User: The target is MobB, bacterial molybdopterin-guanine dinucleotide biosynthesis protein B: MTPIQIIGHAGCGKTTLIVDLVKELTKRQISVGTLKHSAHAHELDKPGKDSYRHRKAGACPAAMMTEEMAAVYLPRNHTNTPDQLIKTYFKQTDIILIEGWISGPYDKIELWREVVKRMPLFPDLKRVKALVTDDALPSRVVQDAGSNEIDCLKRSDVEGLADFVMGLTNG

The starting design is a 77-residue minibinder: NNDEVFIINLGDKKIVIIFHEDGSVTIYVYLEGKINELSDDEIKAIMRRILKYLGIDPEEIEVERSDDPKTVFVTVR

Predicted structure:
């Protein structure tokens, strides 16, 4: 199982790229999962929800099941990390495409658009393997990509992007 | 709030994992079904599969029905 992060500034089209890659990789009979990272409170864990009330009352170790979901409560002495849970849950998946999570420990592909009016993230990050855009790249961005051994790829070439992603799984 | 939320889509399954600031973890697994039509043994089987995916191997699962027929509480040992 190979986790690959799709990063980039807000508004650069990360979700659309992930959808295109899932379609192409699935067409090639590759098992693909997706994951999105958020730092905002989730709708299911807001005050007033039954699952929130149960958690705040100290239910542990326990679960609550409804017709819509199961909630599993793990105590603070449980040491699972995001990496460990991802590896456990996706162990039967070939590739995981992760939307965002810039602080994550995996190989990264940065999607960039000139319209966002911000420089690419990759110079300040580790493990960025490609910069993806159809837009013209400023000379400094091209130089920085070369210095960091980062491939520059076309957003419109979904088959080529899928090939690149498959290349990351081999090594 | 400093919680970290991970939203996972795998096939038709949707799972939300929340890492709370105090170090506890809450995992939501979206279900399709009518829980009041399931026996306690069927509920235990579903919960055992969920826990196994989370790396938890329980010795015993106890089911407690609530006043709300659409909600079930489960104790794990």
């Amino acid at each position: 199982m190979t986790p690959i992060q799709i990063i980039g500034h807000a508004g650069c089209g990360k979700t659309t790229l992930i959808v295109d890659l899932v379609k192409e990789l699935t067409k090639r009979q590759i098992s693909v999962g997706t994951l999105k990272h958020s730092a905002h409170a989730h709708e299911l864990d807001k005050p007033g929800k039954d699952s929130y009330r149960h958690r705040k009352a100290g239910a542990c170790p326990a679960a609550m099941m409804t017709e819509e979901m199961a909630a599993v409560y793990l105590p603070r002495n449980h040491t699972n990390t995001p990496d460990q849970l991802i590896k456990t849950y996706f162990k039967q998946t070939d590739i995981i495409l992760i939307e965002g999570w810039i602080s994550g420990p995996y190989d990264k592909i940065e999607l960039w658009r000139e319209v966002v009016k911000r420089m690419p993230l990759f110079p300040d990050l580790k493990r960025v393997k490609a910069l993806v855009t159809d837009d013209a790249l400023p000379s400094r961005v091209v130089q920085d990509a070369g210095s960091n051994e980062i491939d520059c790829l076309k957003r419109s070439d979904v088959e080529g992007l899928a090939d690149f992603v498959m290349g990351l799984t081999n090594g | 709030n400093n919680d970290e939320v991970f939203i996972i889509n795998l096939g038709d399954k949707k799972i939300v994992i929340i890492f709370h600031e105090d170090g506890s973890v809450t995992i939501y697994v979206y279900l399709e079904g009518k829980i009041n039509e399931l026996s306690d043994d069927e509920i235990k089987a579903i919960m055992r599969r969920i826990l196994k995916y989370l790396g938890i191997d329980p010795e015993e699962i106890e089911v407690e029905r609530s006043d709300d027929p659409k909600t079930v509480f489960v104790t794990v040992r």

How does it sit on the target?

Model: All structures and binding effects here are computed, not measured. Binder strands 1, 3 and 5 form backbone hydrogen bonds along target Thr34 to Ser38, Ala70 to Leu74, and Ala63 to Met65, respectively. Around these pairings, the binder's strands and helix lay hydrophobic side chains against the target.

User: What does the mutation Ile8His do?

Model: Predicted affinity decreases sharply. On strand 1, Ile8 rests against target Leu35 and Phe90, a greasy patch that probably suits polar histidine poorly. The variant has no reliable pose.

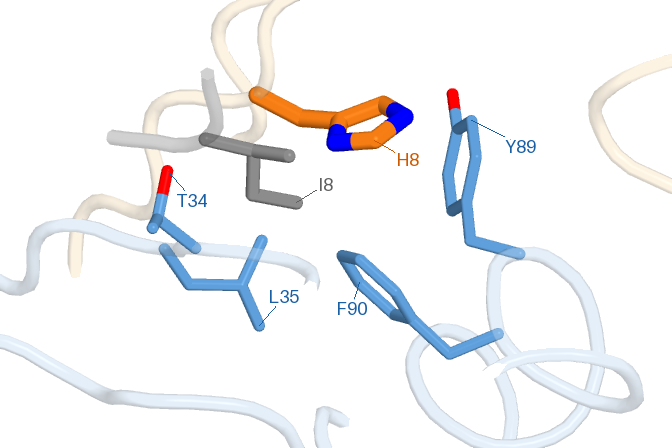
Ile8His near target Leu35 and Phe90, with the old side chain gray, the new one orange and target residues blue. In every panel, a dashed line is a polar contact in that particular model; some don't hold up in repeat predictions, and the text doesn't count them.

User: What about Ile27Trp with Ile50Met?

Model: The pair is computed to be strongly unfavorable. Ile27, on strand 3, pairs with target Val72 and contacts Leu74, while helix residue Ile50 grazes target Ala70 and Val72. Tryptophan may crowd the paired strands, but the pose is uncertain and neither mutation is isolated.

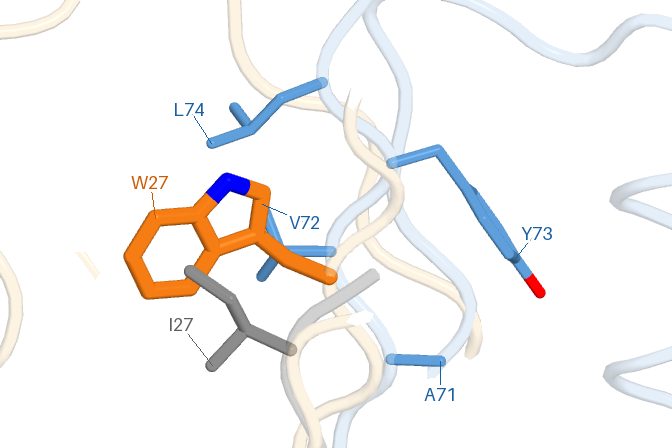
Ile27Trp, overlaid on the earlier pose, near target Val72 and Leu74.

User: And Ile27Val alone?

Model: Predicted binding is reduced. The shorter valine may lose contact with target Leu74, although there is no dependable pose to confirm that.

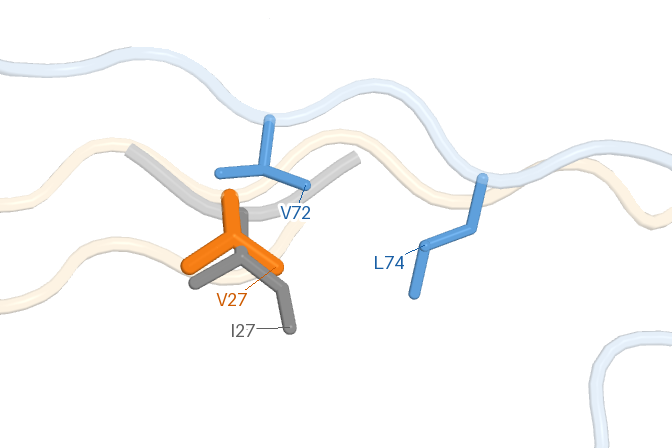
Ile27Val beside target Val72 and Leu74.

User: How does Ile8Asp fare?

Model: It is expected to reduce affinity greatly, and the binder cannot be placed with confidence. Burying a charge against target Leu35 and Phe90 would be costly, so this step, like histidine, suggests that position 8 needs a hydrophobic residue.

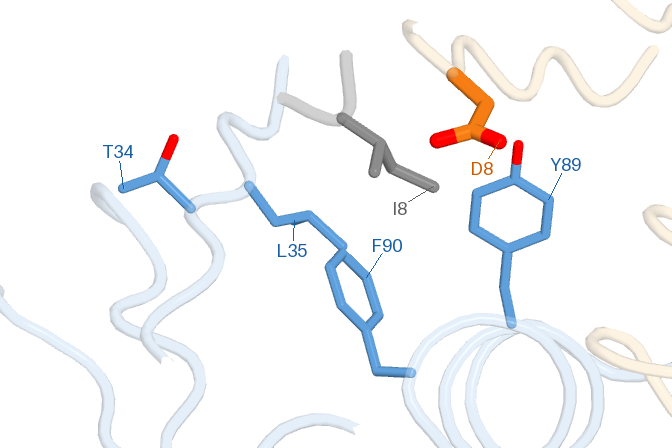
Ile8Asp, overlaid on the earlier pose, near target Leu35 and Phe90.

User: What happens with Phe19Arg and Tyr28Val?

Model: Predicted affinity decreases steeply. Phe19, on strand 2, lies against target Thr81, Pro82 and Leu85. Tyr28, on strand 3, touches target Leu44, Met69 and Ala71 and hydrogen-bonds to Asp45 and Ser51. Losing either ring could be responsible, and no trustworthy pose emerges.

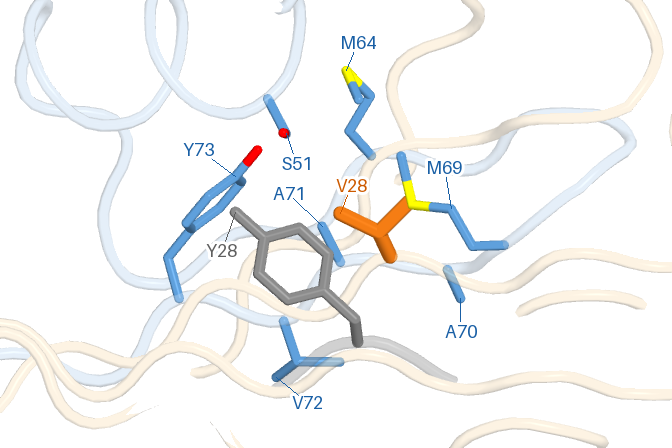
Tyr28Val, overlaid on the earlier pose, near target Ser51, Met69 and Ala71.

User: And Gly33Ala with Tyr53Met?

Model: Predicted binding is improved, and both mutations enter the parent sequence. Loop residue Gly33 only brushes target Glu67, whereas Ala33 makes a backbone hydrogen bond with it. In the helix, Met53 keeps tyrosine's contact with target Tyr89, and elsewhere binder Val72 gains packing against target Met65. Alanine may steady the loop, but the credit cannot be divided.

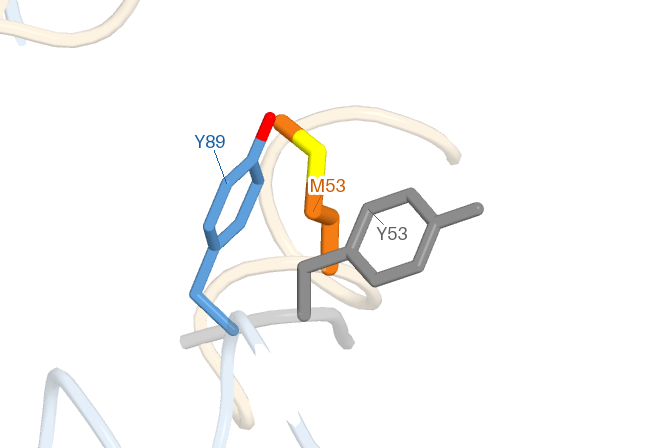
Tyr53Met beside target Tyr89.

User: What does His20Arg do to that parent sequence?

Model: Predicted affinity increases, so Arg20 is carried forward. On strand 2, His20 lies against target Arg55, while arginine instead forms a salt bridge with target Asp45. Its long, positively charged side chain appears well matched to that acidic loop residue.

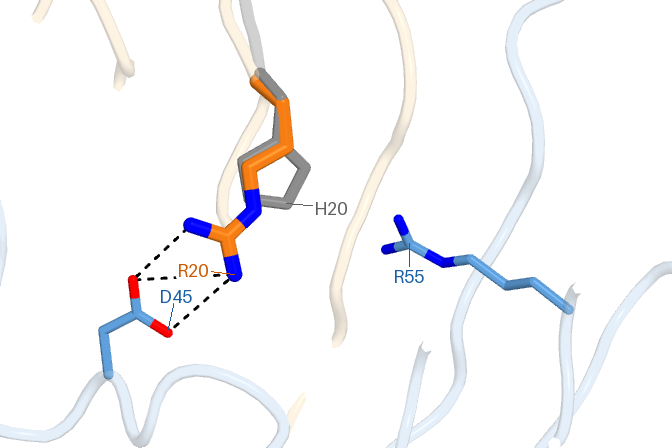
His20Arg with target Asp45 and Arg55.

User: How about Ile7Asn with Tyr30Glu?

Model: This step is computed to be unfavorable. Position 7 keeps its backbone bond to target Lys36, but on strand 3, Glu30 only skims target Met69, where tyrosine packs. Despite gains elsewhere, binder Leu10 and Ile15 lose target Tyr89, and binder Asn9 loses target Thr34. Asparagine, a poor strand former, may loosen strand 1, though its effect is not isolated.

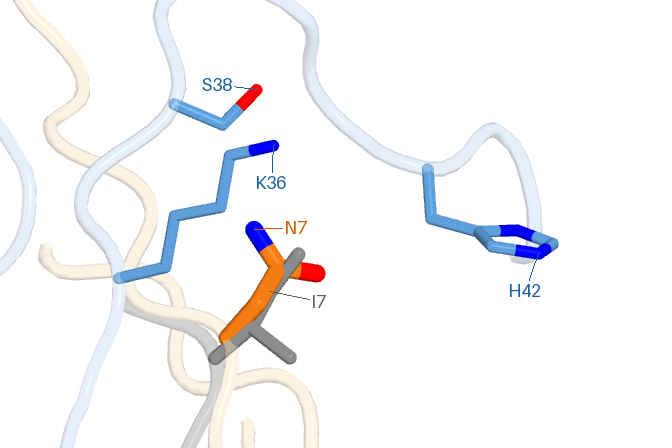
Ile7Asn near target Lys36, Ser38 and His42.

User: And Gly23Glu with Tyr28Ile?

Model: Together they are expected to reduce affinity. Glu23, on strand 3, gains a backbone bond to target Arg76. Ile28 touches target Pro47 and Met69 but lacks tyrosine's hydrogen bonds to Asp45 and the Lys46 backbone. Binder Val25 also loses packing against target Leu74, and binder Val76 its bond to target Pro61. The missing hydroxyl is one plausible cause.

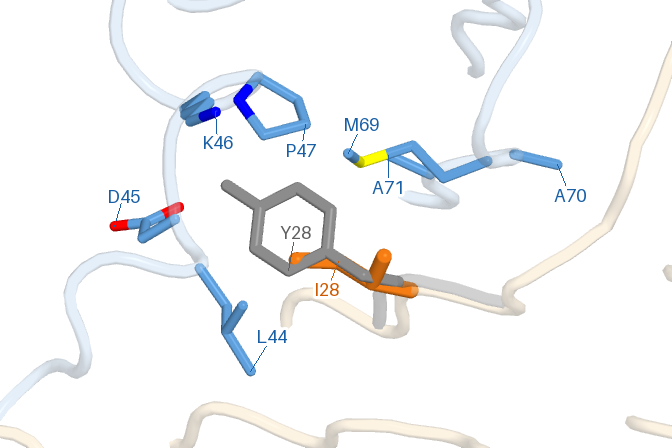
Tyr28Ile near target Asp45, Lys46, Pro47 and Met69.

User: What does Val5Tyr do?

Model: Predicted binding is essentially unchanged, so the parent sequence stays. On strand 1, tyrosine keeps valine's backbone bond and packing with target Ser38 and also reaches Ala41 and Asp45, while binder Asn9 loses its bond to target Thr34. Touching more of the target brings no clear benefit here.

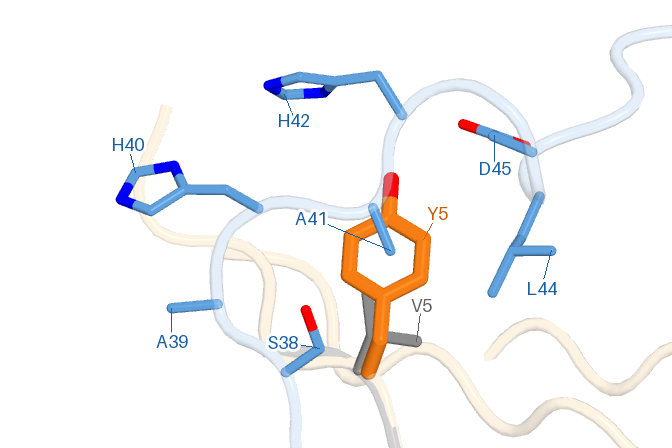
Val5Tyr near target Ser38, Ala41 and Asp45.

User: And Val5Tyr combined with Val25Ile?

Model: The combination is computed to be about neutral and is not kept. Tyr5 makes the same contacts again, and on strand 3, Ile25 bonds to and lies against target Leu74 just as valine does. Binder Ile7 gains packing against target Lys36, to little apparent effect.

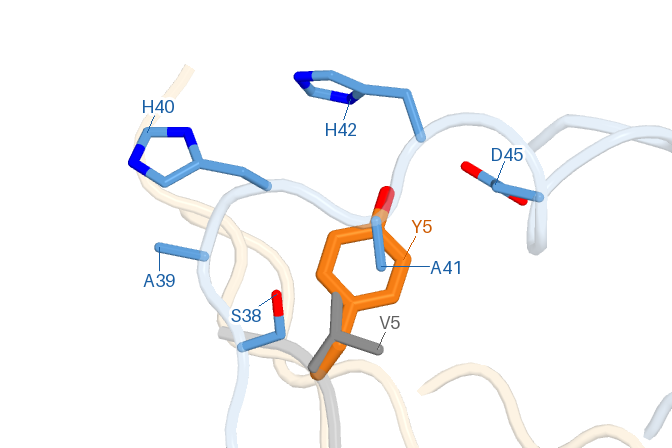
Val5Tyr with target Ser38, Ala41, His42 and Asp45.

User: What about Asn9Thr?

Model: Predicted affinity stays about level, and the parent sequence keeps Asn9. Threonine gives up the backbone bond to target Thr34 and hardly meets it, suggesting that this end of the strand pairing contributes little.

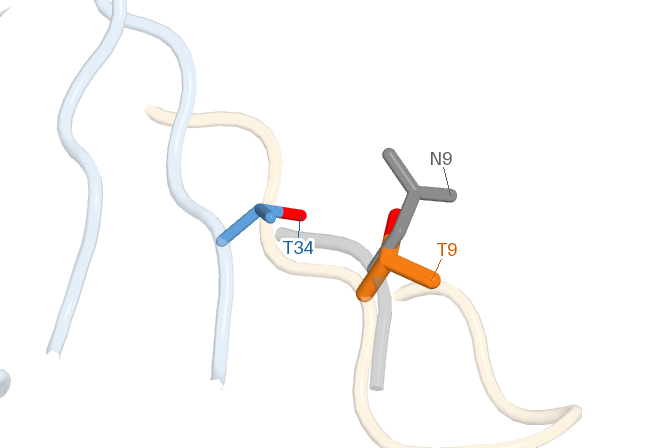
Asn9Thr beside target Thr34.

User: How do Leu31Gly and Ile43Asn fare?

Model: Predicted binding is greatly reduced, with no reliable placement of the binder. Loop residue Leu31 bonds to the backbone of target Glu68 and nestles against Glu68, Met69 and Ala70, while helix residue Ile43 lightly touches target Met65. Glycine would remove the loop's packing, and asparagine might destabilize the binder's fold. Either could matter.

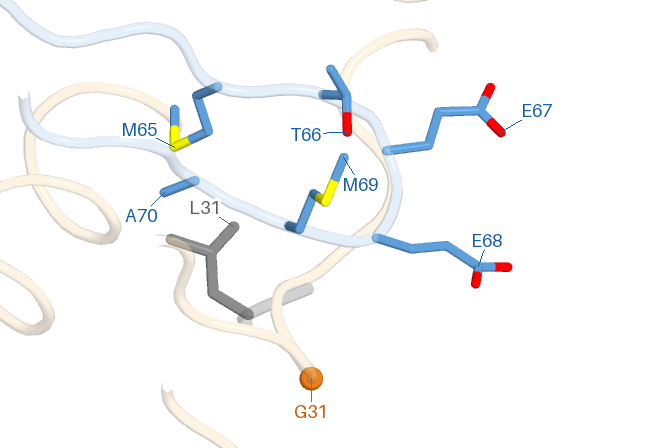
Leu31Gly near target Glu68, Met69 and Ala70.

User: What about Thr26Val with Ile27Val?

Model: Little change in affinity is expected, and neither is retained. Val26 contacts target Tyr73 as threonine does, and Val27 keeps the backbone bond to target Val72 but loses Leu74. Since Ile27Val alone is computed to be unfavorable in the starting design, Val26 or the newer parent sequence may compensate. The contacts do not show how.

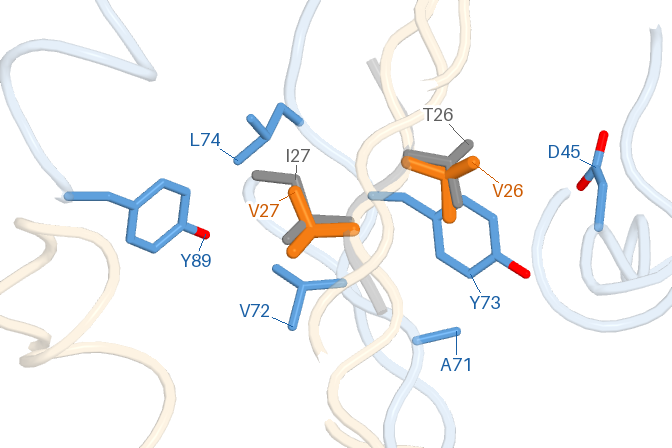
Thr26Val and Ile27Val near target Val72, Tyr73 and Leu74.

User: And Lys13Glu with Glu32Asn?

Model: Predicted binding is about the same, leaving the parent sequence as it is. On strand 2, Glu13 turns a glancing contact with target Tyr89 into a hydrogen bond, while loop position 32 still only grazes target Glu67. Binder Asn9, Leu10 and Ile17 lose contacts with target Thr34, Tyr89 and Leu85, respectively, which may offset the gain.

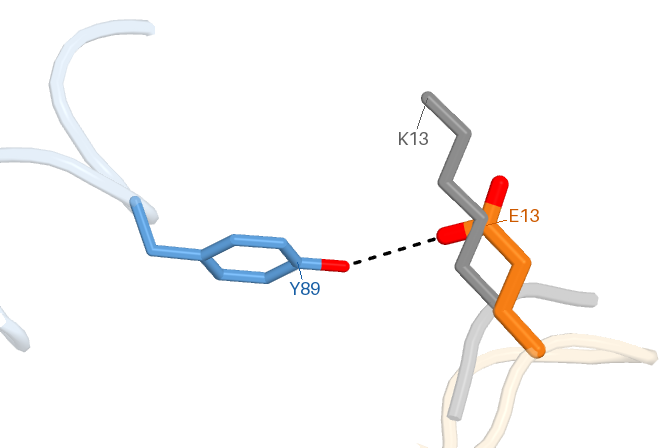
Lys13Glu beside target Tyr89.

User: What happens with Val5Tyr and Tyr30Glu?

Model: Predicted affinity increases greatly, and both join the parent sequence. Tyr5 keeps its hold on target Ser38 and now lies against Ala41 and His42, while Glu30 trades packing against target Met69 for faint contact with Glu68 and Met69. Binder Ile7 and Ile43 gain packing against target Lys36 and Met65, respectively, though binder Asn9, Leu10 and Leu54 lose contacts.

Val5Tyr alone is computed to be neutral, and Tyr30Glu with Ile7Asn unfavorable. The two may therefore cooperate, perhaps by letting Tyr5 settle against target His42, but without a variant carrying only Tyr30Glu, that remains an inference.

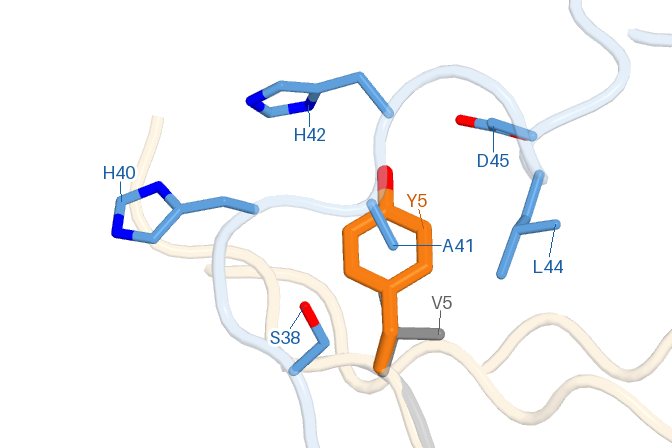
Val5Tyr near target Ser38, Ala41 and His42.

User: Which design is best overall?

Model: It carries Val5Tyr, His20Arg, Tyr30Glu, Gly33Ala and Tyr53Met: NNDEYFIINLGDKKIVIIFREDGSVTIYVELEAKINELSDDEIKAIMRRILKMLGIDPEEIEVERSDDPKTVFVTVR

Its predicted binding is much improved over the start, and its interface is modelled with confidence.

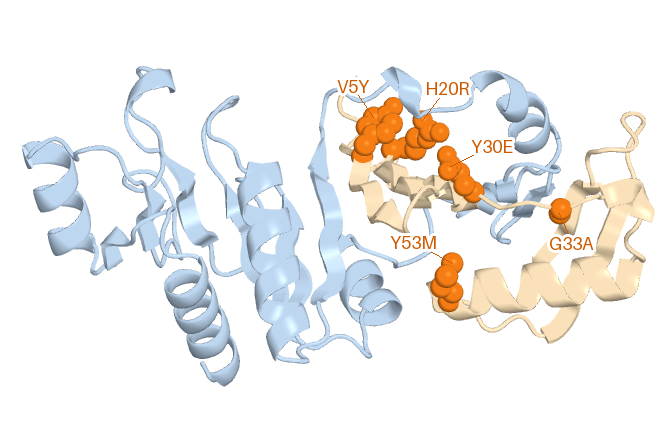
The whole final complex, with the target pale blue, the binder pale orange and side chains that differ from the start as orange spheres.

User: So what does this target want from a binder?

Model: The predictions favor backbone pairing with the target's strands, supported by hydrophobic side chains. The clearest case is binder Ile8 against target Leu35 and Phe90. Isoleucine is the safer choice at binder position 27, although valine is tolerated in one context. Paired mutations also suggest keeping binder Phe19 against target Pro82 and Leu85, and binder Leu31 against target Glu68 to Ala70.

At target Asp45, the predictions favor polar partners: a salt bridge from Arg20 and probably a hydrogen bond from Tyr28. They also favor binder Tyr5 with Glu30, and Ala33 with Met53, each supported only as a pair.

They argue against polar or charged residues at binder position 8 and, less certainly, against tryptophan at 27, asparagine at 7, glycine at 31, or loss of the aromatic rings at 19 and 28.